Designing a minibinder against SarZ

The target is SarZ, an HTH-type transcriptional regulator from Lysinibacillus, with this sequence: MTNIMNSFGFLSFKLGEALEENLEKYISEKYQMKSREVGIMIAVKEKKLSQIQIGQILKLDKNSVRFFIDGLEERNYVYREKNPENRRENLICLTEQGGNLAEELLKTLSISENEVLNVLSLEEKELLKSILKKVYENRQ

The starting design is a minibinder of 63 residues: EMTAEEVFLYFLQFGRLDAAADKMSEEEFEEVMRLGKEAMKNWTPDHPALIEAAEILRKYKNQ

Computed backbone of the complex, before any changes:
């Protein structure tokens, strides 16, 4: 590989950078949120998660996860609930307000990503997503 | 020269708060956490709490 533009790593990084920058534009203006907070809201919408699980999904250390969760809790978007299977840990859950916001955030995410990817046909977008998901799931 | 926002996000966005906690006193770290949380309530790039948190973090950025 003699040209950085032929590197999967470089291209993937630049795509991720573009997606995040565009998302930040939408969420900063309307919701006063950061992309990591959006990620947390979407992840816990699927099911209740511990802070350790959130850190593994988003690649954040313990104190960074605590920082974001405390902020979301302060704004009444999430709450902590004792894990019935491990009383030393809490599960992070959406409030009703947080659930409504998470639904809005999913729509915003879709709009933002489609703006970055509008140079691709629908078929190309679906193929790209399928390929990226395949690689991600294989490395779990 | 990194702005206060950039300094703070360098630690937070890349999940480096444990590393920061290891380098400073417990009191300094809890103050950074408090100031960061305050800034997050009404985020602006020049929020006074963010500027103060970033000043603390700058001391430890290269250590």
């Amino acid at each position: 590989m003699t040209n950085i533009m032929n590197s999967f790593g470089f291209l993937s990084f630049k795509l991720g950078e573009a997606l995040e920058e565009n998302l930040e534009k939408y969420i900063s203006e309307k919701y006063q949120m950061k992309s990591r907070e959006v990620g947390i809201m979407i992840a816990v919408k699927e099911k209740k998660l511990s802070q350790i699980q959130i850190g593994q999904i988003l690649k954040l250390d313990k104190n960074s996860v605590r920082f974001f969760i405390d902020g979301l809790e302060e704004r009444n978007y999430v709450y902590r609930e004792k894990n019935p299977e491990n009383r030393r840990e809490n599960l992070i859950c959406l409030t009703e307000q947080g659930g409504n916001l998470a639904e809005e955030l999913l729509k915003t995410l879709s709009i933002s990503e489609n703006e970055v990817l509008n140079v691709l046909s629908l078929e190309e977008k679906e193929l790209l997503k399928s390929i990226l998901k395949k690689v991600y799931e294989n490395r779990q | 020269e990194m702005t206060a926002e950039e300094v703070f996000l360098y630690f937070l966005q890349f999940g480096r708060l444990d590393a920061a906690a290891d380098k400073m006193s417990e009191e300094e770290f809890e103050e950074v956490m408090r100031l960061g949380k305050e800034a997050m309530k009404n985020w602006t790039p020049d929020h006074p709490a963010l500027i103060e948190a970033a000043e603390i973090l700058r001391k430890y950025k290269n250590q």

The site on the target includes a loop with K59, L60 and D61, followed by a helix carrying K62, N63, S64, R66, F67, F68, D70, G71 and E74. Target Q32 and K34 contribute from another loop, and R36 and E37 from another helix. Every structure and effect described here comes from a computed prediction of the interface, and none is measured.

Each round makes substitutions in the running best, initially the starting design, and they are carried forward only if the result ranks better.

Q: Round 1 makes G15->Y + D18->E + F29->L + G36->I, across a binder loop and helices 2 and 3. What happens?

A: The design ranks worse. Neither it nor the starting design can be placed reliably on the target, so contacts cannot say why. Both glycines gain bulky side chains, which may need more room than is available.

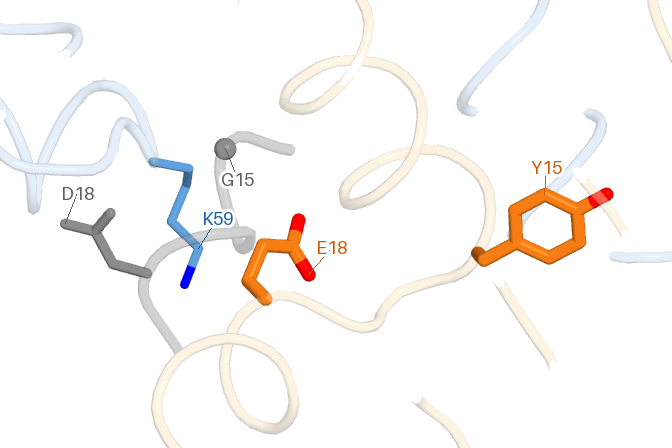
Binder D18->E + G15->Y is shown with target K59, the old binder laid onto the new pose, with old side chains gray, new ones orange and target residues blue. Dashes in these pictures mark polar contacts in a single prediction; the text counts only contacts that most of the models share.

Q: What about T3->S + D18->S in round 2, in the binder's opening loop and helix 2?

A: The predicted effect is negative, and the placement stays uncertain. Binder position 3 loses only a methyl group, while position 18 loses a charge, the larger chemical change.

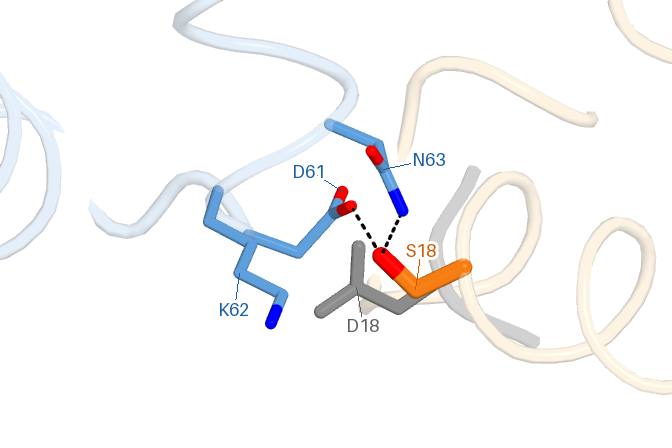
Binder D18->S appears with target D61, K62 and N63.

Q: Round 3 tries F8->W + L9->P + F11->W + L17->F, in binder helices 1 and 2. How does it fare?

A: It is computed to be unfavorable. There is no dependable interface to inspect, but proline cannot donate a backbone hydrogen bond and may disturb helix 1.

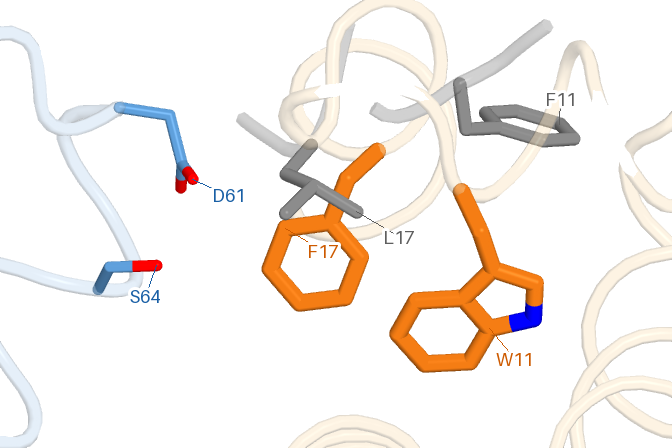
Binder L17->F + F11->W is drawn with target D61 and S64, the old binder overlaid on the new pose.

Q: What follows from L12->V + R16->W + D18->Y + A19->L, in the same two helices, in round 4?

A: The set is predicted to be harmful. Helix 2 trades two charged residues for aromatic ones and becomes more hydrophobic, yet the binder still finds no convincing position on the target.

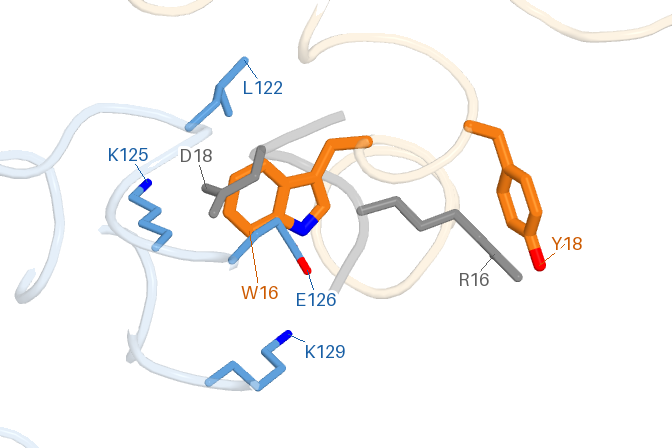
Binder D18->Y + R16->W is shown with target L122, K125, E126 and K129, the old binder superimposed on the new pose.

Q: Round 5 changes two neighbours in binder helix 2, L17->F + D18->S. Where does that rank?

A: It ranks worse than the running best. An aromatic ring arrives as the adjacent carboxylate leaves, and without a trustworthy model of the complex their roles are unclear.

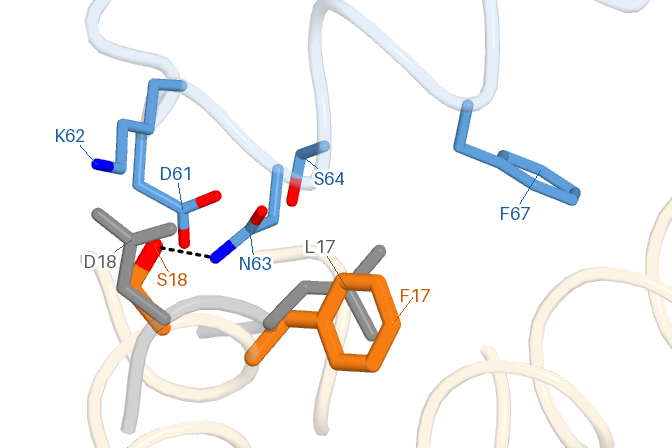
Binder D18->S + L17->F appears with target D61, K62, N63, S64 and F67.

Q: And L17->N + G36->W, in binder helices 2 and 3, in round 6?

A: The predicted effect is negative. The docking remains unresolved, so we can only speculate that asparagine, a poor helix former, or the bulk of tryptophan suits the binder badly.

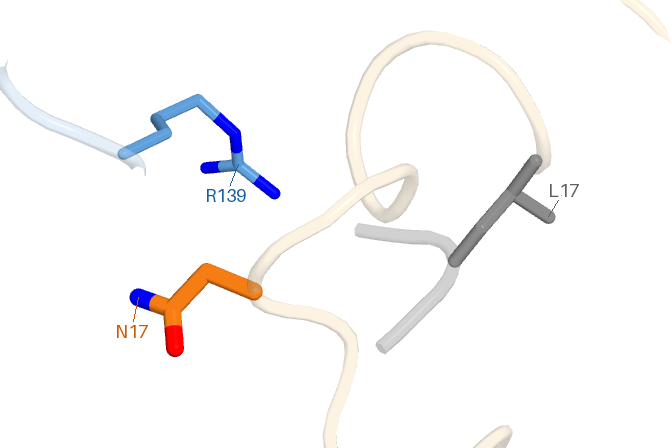
Binder L17->N is drawn with target R139, the old binder laid onto the new pose.

Q: Round 7 brings L17->M + D18->G + F29->E + W43->Q, from binder helix 2 to the loop after helix 3. What is the effect?

A: It is computed to be unfavorable, again with no reliable contacts. Losing two aromatic side chains and placing a flexible glycine in a helix could loosen the binder's own fold.

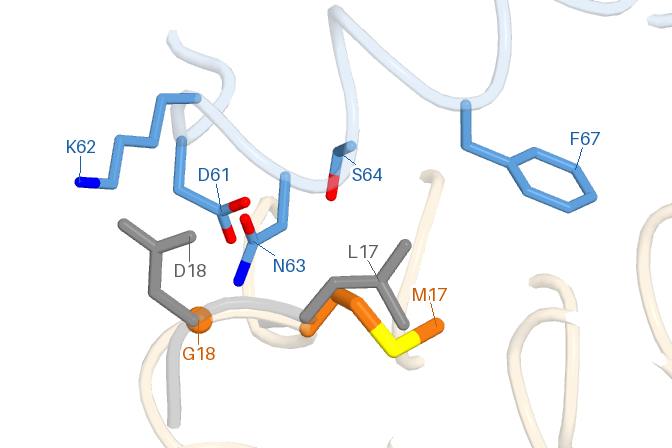
Binder D18->G + L17->M is shown with target D61, K62, N63, S64 and F67.

Q: How does the binder take L12->Q + G15->K, in helix 1 and the following loop, in round 8?

A: The pair is predicted to be harmful. This stretch becomes more polar and more positive, but the binder's position is too uncertain to tie the result to any target residue.

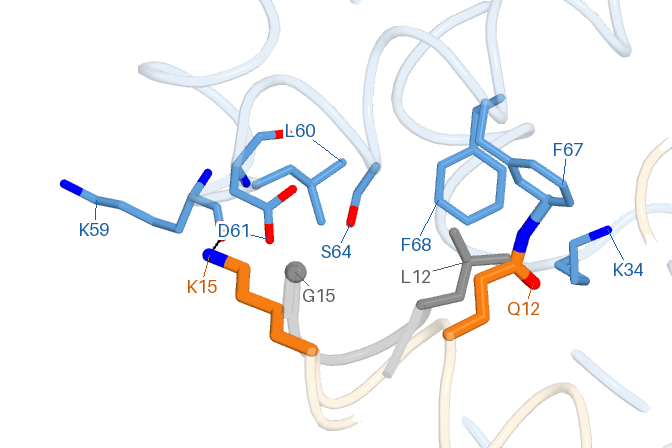
Binder L12->Q + G15->K appears with target K34, K59, L60, D61, S64, F67 and F68.

Q: Round 9 stays within binder helix 3, with F29->L + M33->Y. Which way does it go?

A: The variant ranks worse. In effect an aromatic ring moves one turn along the helix, and no settled interface emerges to explain the outcome.

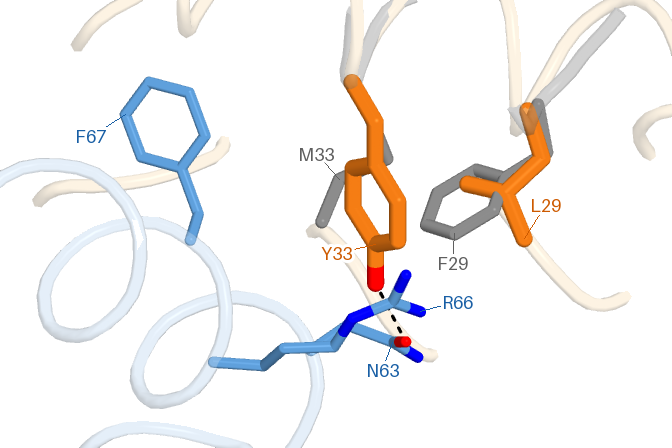
Binder M33->Y + F29->L is drawn with target N63, R66 and F67.

Q: Round 10 spreads L9->Q + A19->H + G36->M + W43->Y over three binder helices and a loop. What comes of it?

A: The set is predicted to be harmless, ranking about level, and is not kept. The binder can now be placed, though. Its M36 rests against target F67, a natural pairing of flexible hydrophobic chain and aromatic ring. Binder Q9 grazes target K34, while binder H19 and Y43 make no lasting contact.

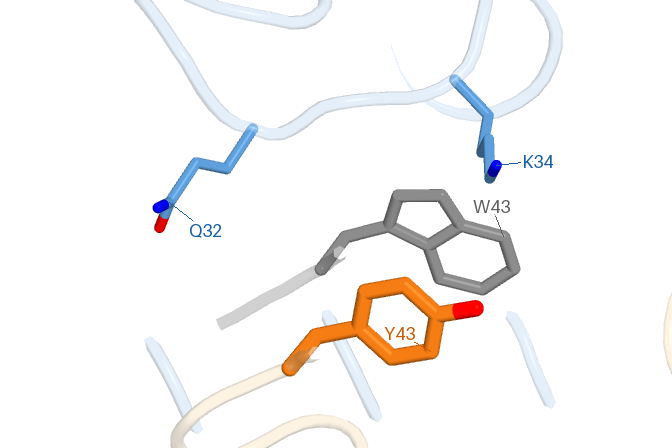
Binder W43->Y is shown with target Q32 and K34.

Q: What does L17->A + M40->I, in binder helices 2 and 3, do in round 11?

A: Its predicted effect is negative. One hydrophobic side chain shrinks and another becomes branched and stiffer, but with no credible placement the cause stays open.

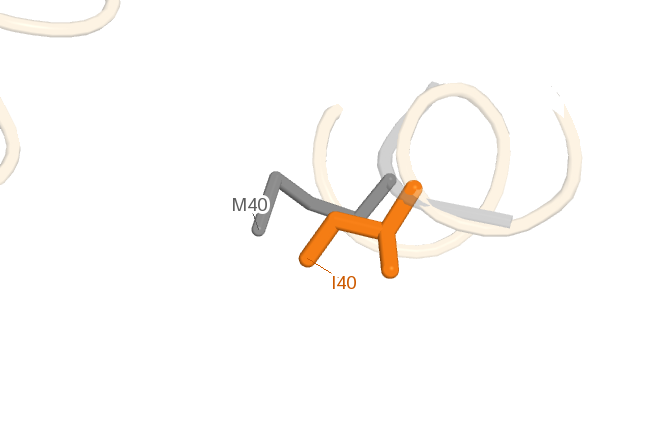
Binder M40->I is shown with the old binder laid onto the new pose and no target residue near enough to draw.

Q: Round 12 pairs L17->F + F29->L, also in binder helices 2 and 3. What would you expect?

A: The design ranks far better and becomes the running best. It now has a defined position, in which binder F17 lies against target N63 and S64 and makes a backbone hydrogen bond to target D61. Binder L29 only brushes target N63.

The broad ring plausibly covers the start of the target helix, while the smaller residue at 29 may make room for it. Neither substitution is tested alone, however, and each has appeared in sets that rank worse, so the credit belongs to the pair.

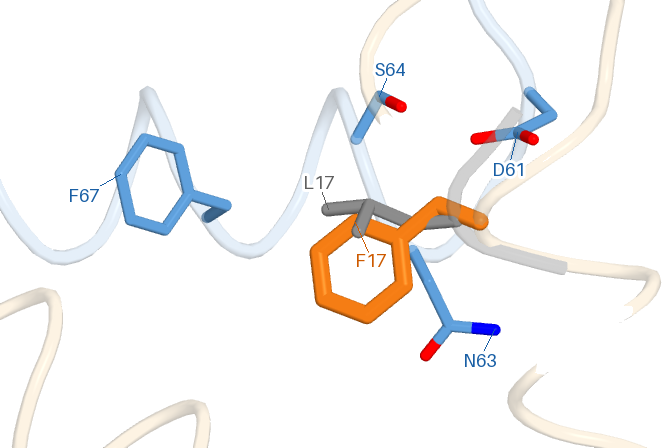
Binder L17->F appears with target D61, N63, S64 and F67.

Q: Round 13 revisits those binder positions with F17->W + L29->F. What is the result?

A: It is computed to be strongly unfavorable. The defined placement disappears, and with it the modelled contacts to target D61, N63 and S64. Tryptophan may be too large here, the restored phenylalanine may crowd it, or both.

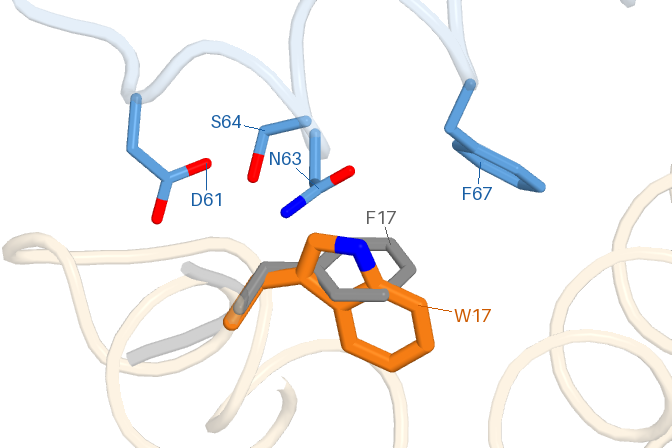
Binder F17->W is drawn with target D61, N63, S64 and F67.

Q: How about G15->N + K41->Y in round 14, in a binder loop and helix 3?

A: This design is predicted to bind more weakly. Binder G15 hardly meets target D61, whereas N15 hydrogen bonds to the backbone of target K59 and D61. Binder Y41 hydrogen bonds to target E74 and lies against E74 and R75, but the lysine's salt bridge to E74 is gone. Elsewhere, binder K37 gives up target E74 for F67, and binder F17 loses its packing against target S64. The new hydrogen bonds apparently do not repay these losses.

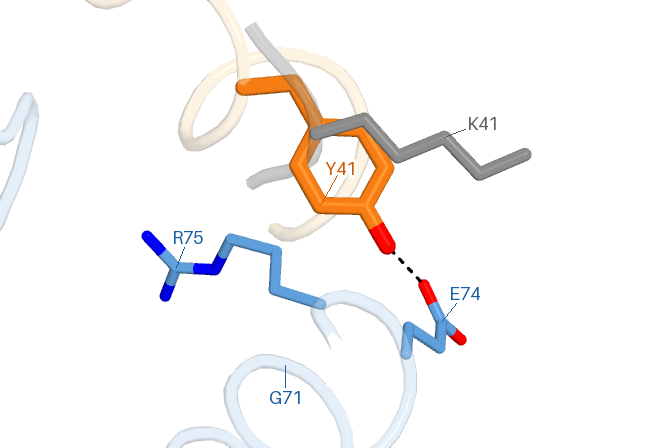
Binder K41->Y is shown with target G71, E74 and R75.

Q: Round 15 makes D18->N + K37->Y, in binder helices 2 and 3. How does that compare?

A: It ranks far worse, and the binder can no longer be placed with confidence. In the running best, binder K37 lies against target D70 and E74. Binder D18 nestles against target D61 and K62, makes a backbone hydrogen bond to D61, and hydrogen bonds to the backbone of target K62 and N63 and to the N63 side chain.

The start of a helix exposes backbone NH groups that welcome a carboxylate, which may outweigh repulsion from target D61. Asparagine has a similar shape without the charge. That could explain the drop, although the tyrosine may share the blame.

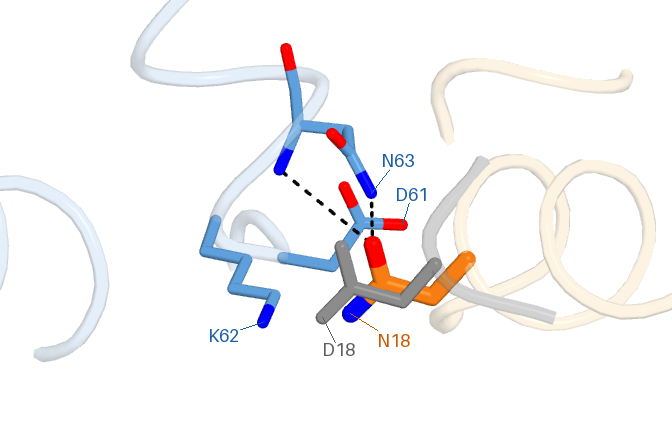
Binder D18->N appears with target D61, K62 and N63.

Q: What happens with L9->E + E30->A + K37->Q + T44->S in round 16, across binder helices 1 and 3 and a loop?

A: The set is predicted to be helpful, and all four substitutions are carried forward. Binder L9 has no consistent partner, but E9 forms a salt bridge with target R36. Binder Q37 leaves target D70 and E74 to lie against F67 and hydrogen bond to its backbone. Binder A30 gives up the glutamate's salt bridge to target R66, while position 44 has no stable contact before or after.

Other contacts shift too. Binder L12 exchanges target S64 and F67 for R36, binder F14 gains target K59 and L60, and binder K41 loses its packing on target E74 while keeping the salt bridge. The new polar contacts may drive the gain, but no substitution is isolated.

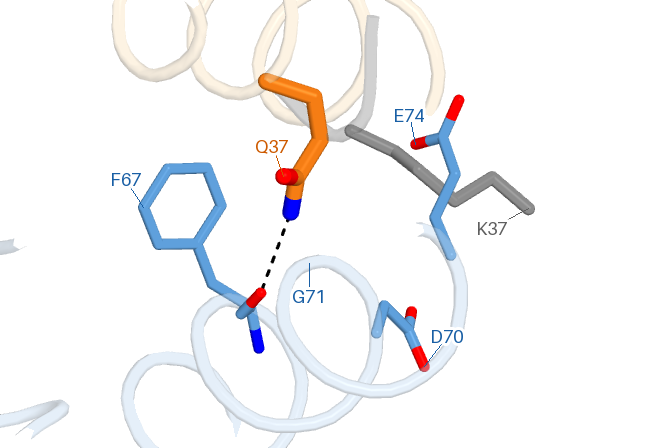
Binder K37->Q is drawn with target F67, D70, G71 and E74.

Q: Round 17 tries L12->I + F14->L + G36->M + M40->I, in binder helix 1, the next loop and helix 3. Where does it land?

A: The predicted effect is neutral, so the running best stays. Binder I12 keeps target F68 and trades R36 for F67. Binder L14 only skims target K59 and L60, where the phenylalanine packs against the loop. Binder M36 reaches target F67 more fully than glycine, and binder I40, like the methionine, contacts target K34 and F67.

Among other shifts, binder F8 gains target K34, while binder E9 loses its salt bridge and comes near the like charge of target E20. Gains and losses seem to cancel.

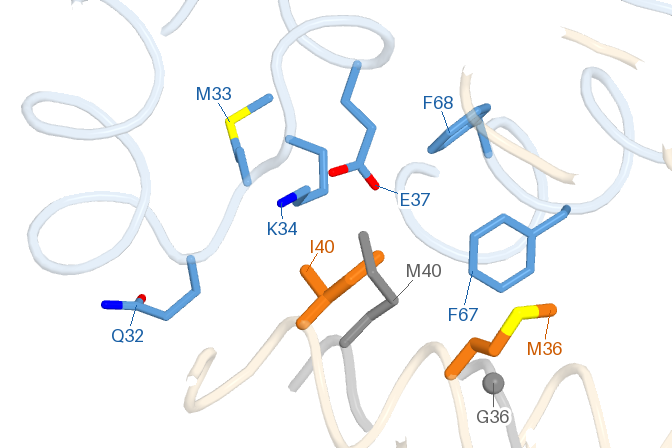
Binder M40->I + G36->M is shown with target Q32, M33, K34, E37, F67 and F68.

Q: What of F14->G + D18->A + M33->Y + K41->Y in round 18, in that binder loop and helices 2 and 3?

A: The design is predicted to bind far more weakly. Binder A18 keeps the backbone hydrogen bond and packing with target D61, but loses the hydrogen bonds to target K62 and N63. Binder Y41 gives up the salt bridge to target E74 and scarcely reaches target Q32, and binder G14 lets go of the target loop. Binder Y33 hydrogen bonds to target N63 and leans on R66, in place of the methionine's packing on target N63 and F67.

The changes at 18 and 41 are reasonable suspects, since they echo rounds 15 and 14, but the four effects cannot be separated.

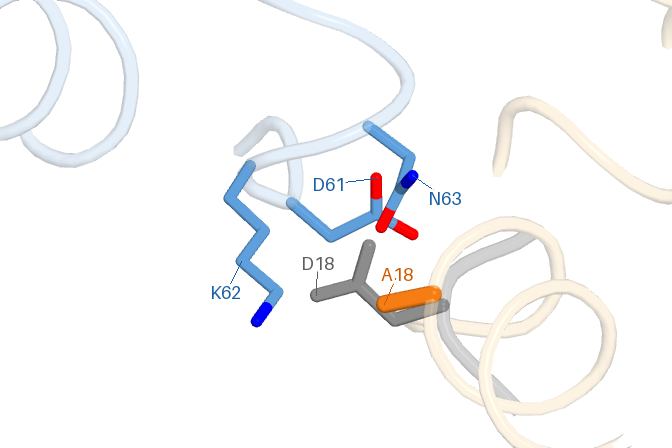
Binder D18->A appears with target D61, K62 and N63.

Q: Round 19 makes F14->K + K41->R, in the same binder loop and helix 3. How does it fare?

A: The pair is computed to be favorable and is kept. Binder R41 preserves the salt bridge to target E74. Binder K14 loses the phenylalanine's packing against target K59, L60 and D61, and binder G15 loses a backbone hydrogen bond to D61. These contacts do not explain the gain. Arginine may pair better with the carboxylate, or lysine may suit an exposed loop.

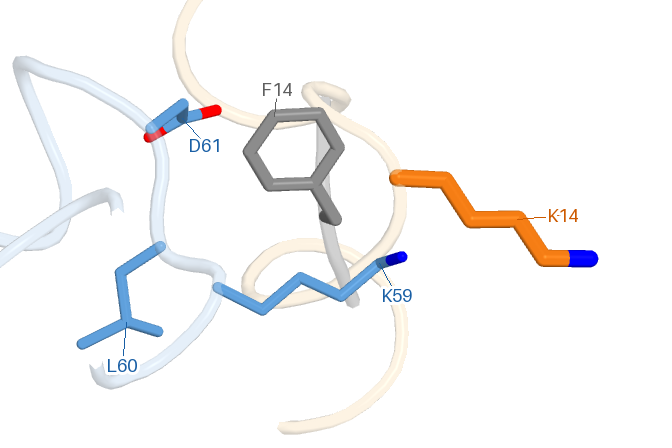
Binder F14->K is drawn with target K59, L60 and D61.

The overall best is the design from round 19, which ranks far better than the start and has a confidently predicted interface. It carries L9->E + F14->K + L17->F + F29->L + E30->A + K37->Q + K41->R + T44->S.

Its sequence is: EMTAEEVFEYFLQKGRFDAAADKMSEEELAEVMRLGQEAMRNWSPDHPALIEAAEILRKYKNQ

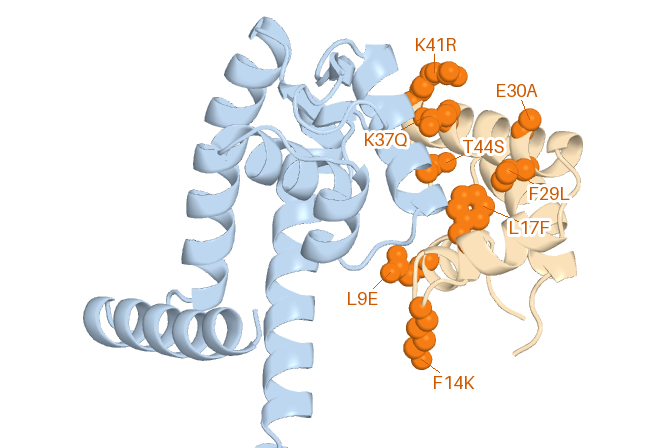
The whole final complex has the target in pale blue and the binder in pale orange, with side chains that differ from the start as orange spheres.

So what does this target want from a binder? Around target D61 to S64, the predictions favor phenylalanine at binder position 17, together with leucine at 29, and aspartate at 18 to hydrogen bond with the start of the target helix. Around target F67 and F68 they favor a hydrophobic cover from binder F8, L12, M33 and M40, with binder Q37 adding a hydrogen bond to the target backbone and binder W43 resting on target K34. At the edges they favor complementary charges: an acid at binder position 9 for target R36, and a base at 41 for target E74.

The predictions argue against replacing binder D18, since every set that does so ranks worse, although it never changes alone. With the same caution, they disfavor tyrosine at binder positions 33, 37 and 41, and tryptophan at 17 combined with phenylalanine at 29. Nor do they reward contacts for their own sake. Sets with methionine at binder position 36 reach target F67 without ranking better, while the ring at binder position 14 and the salt bridge from position 30 are both given up in designs predicted to bind more tightly.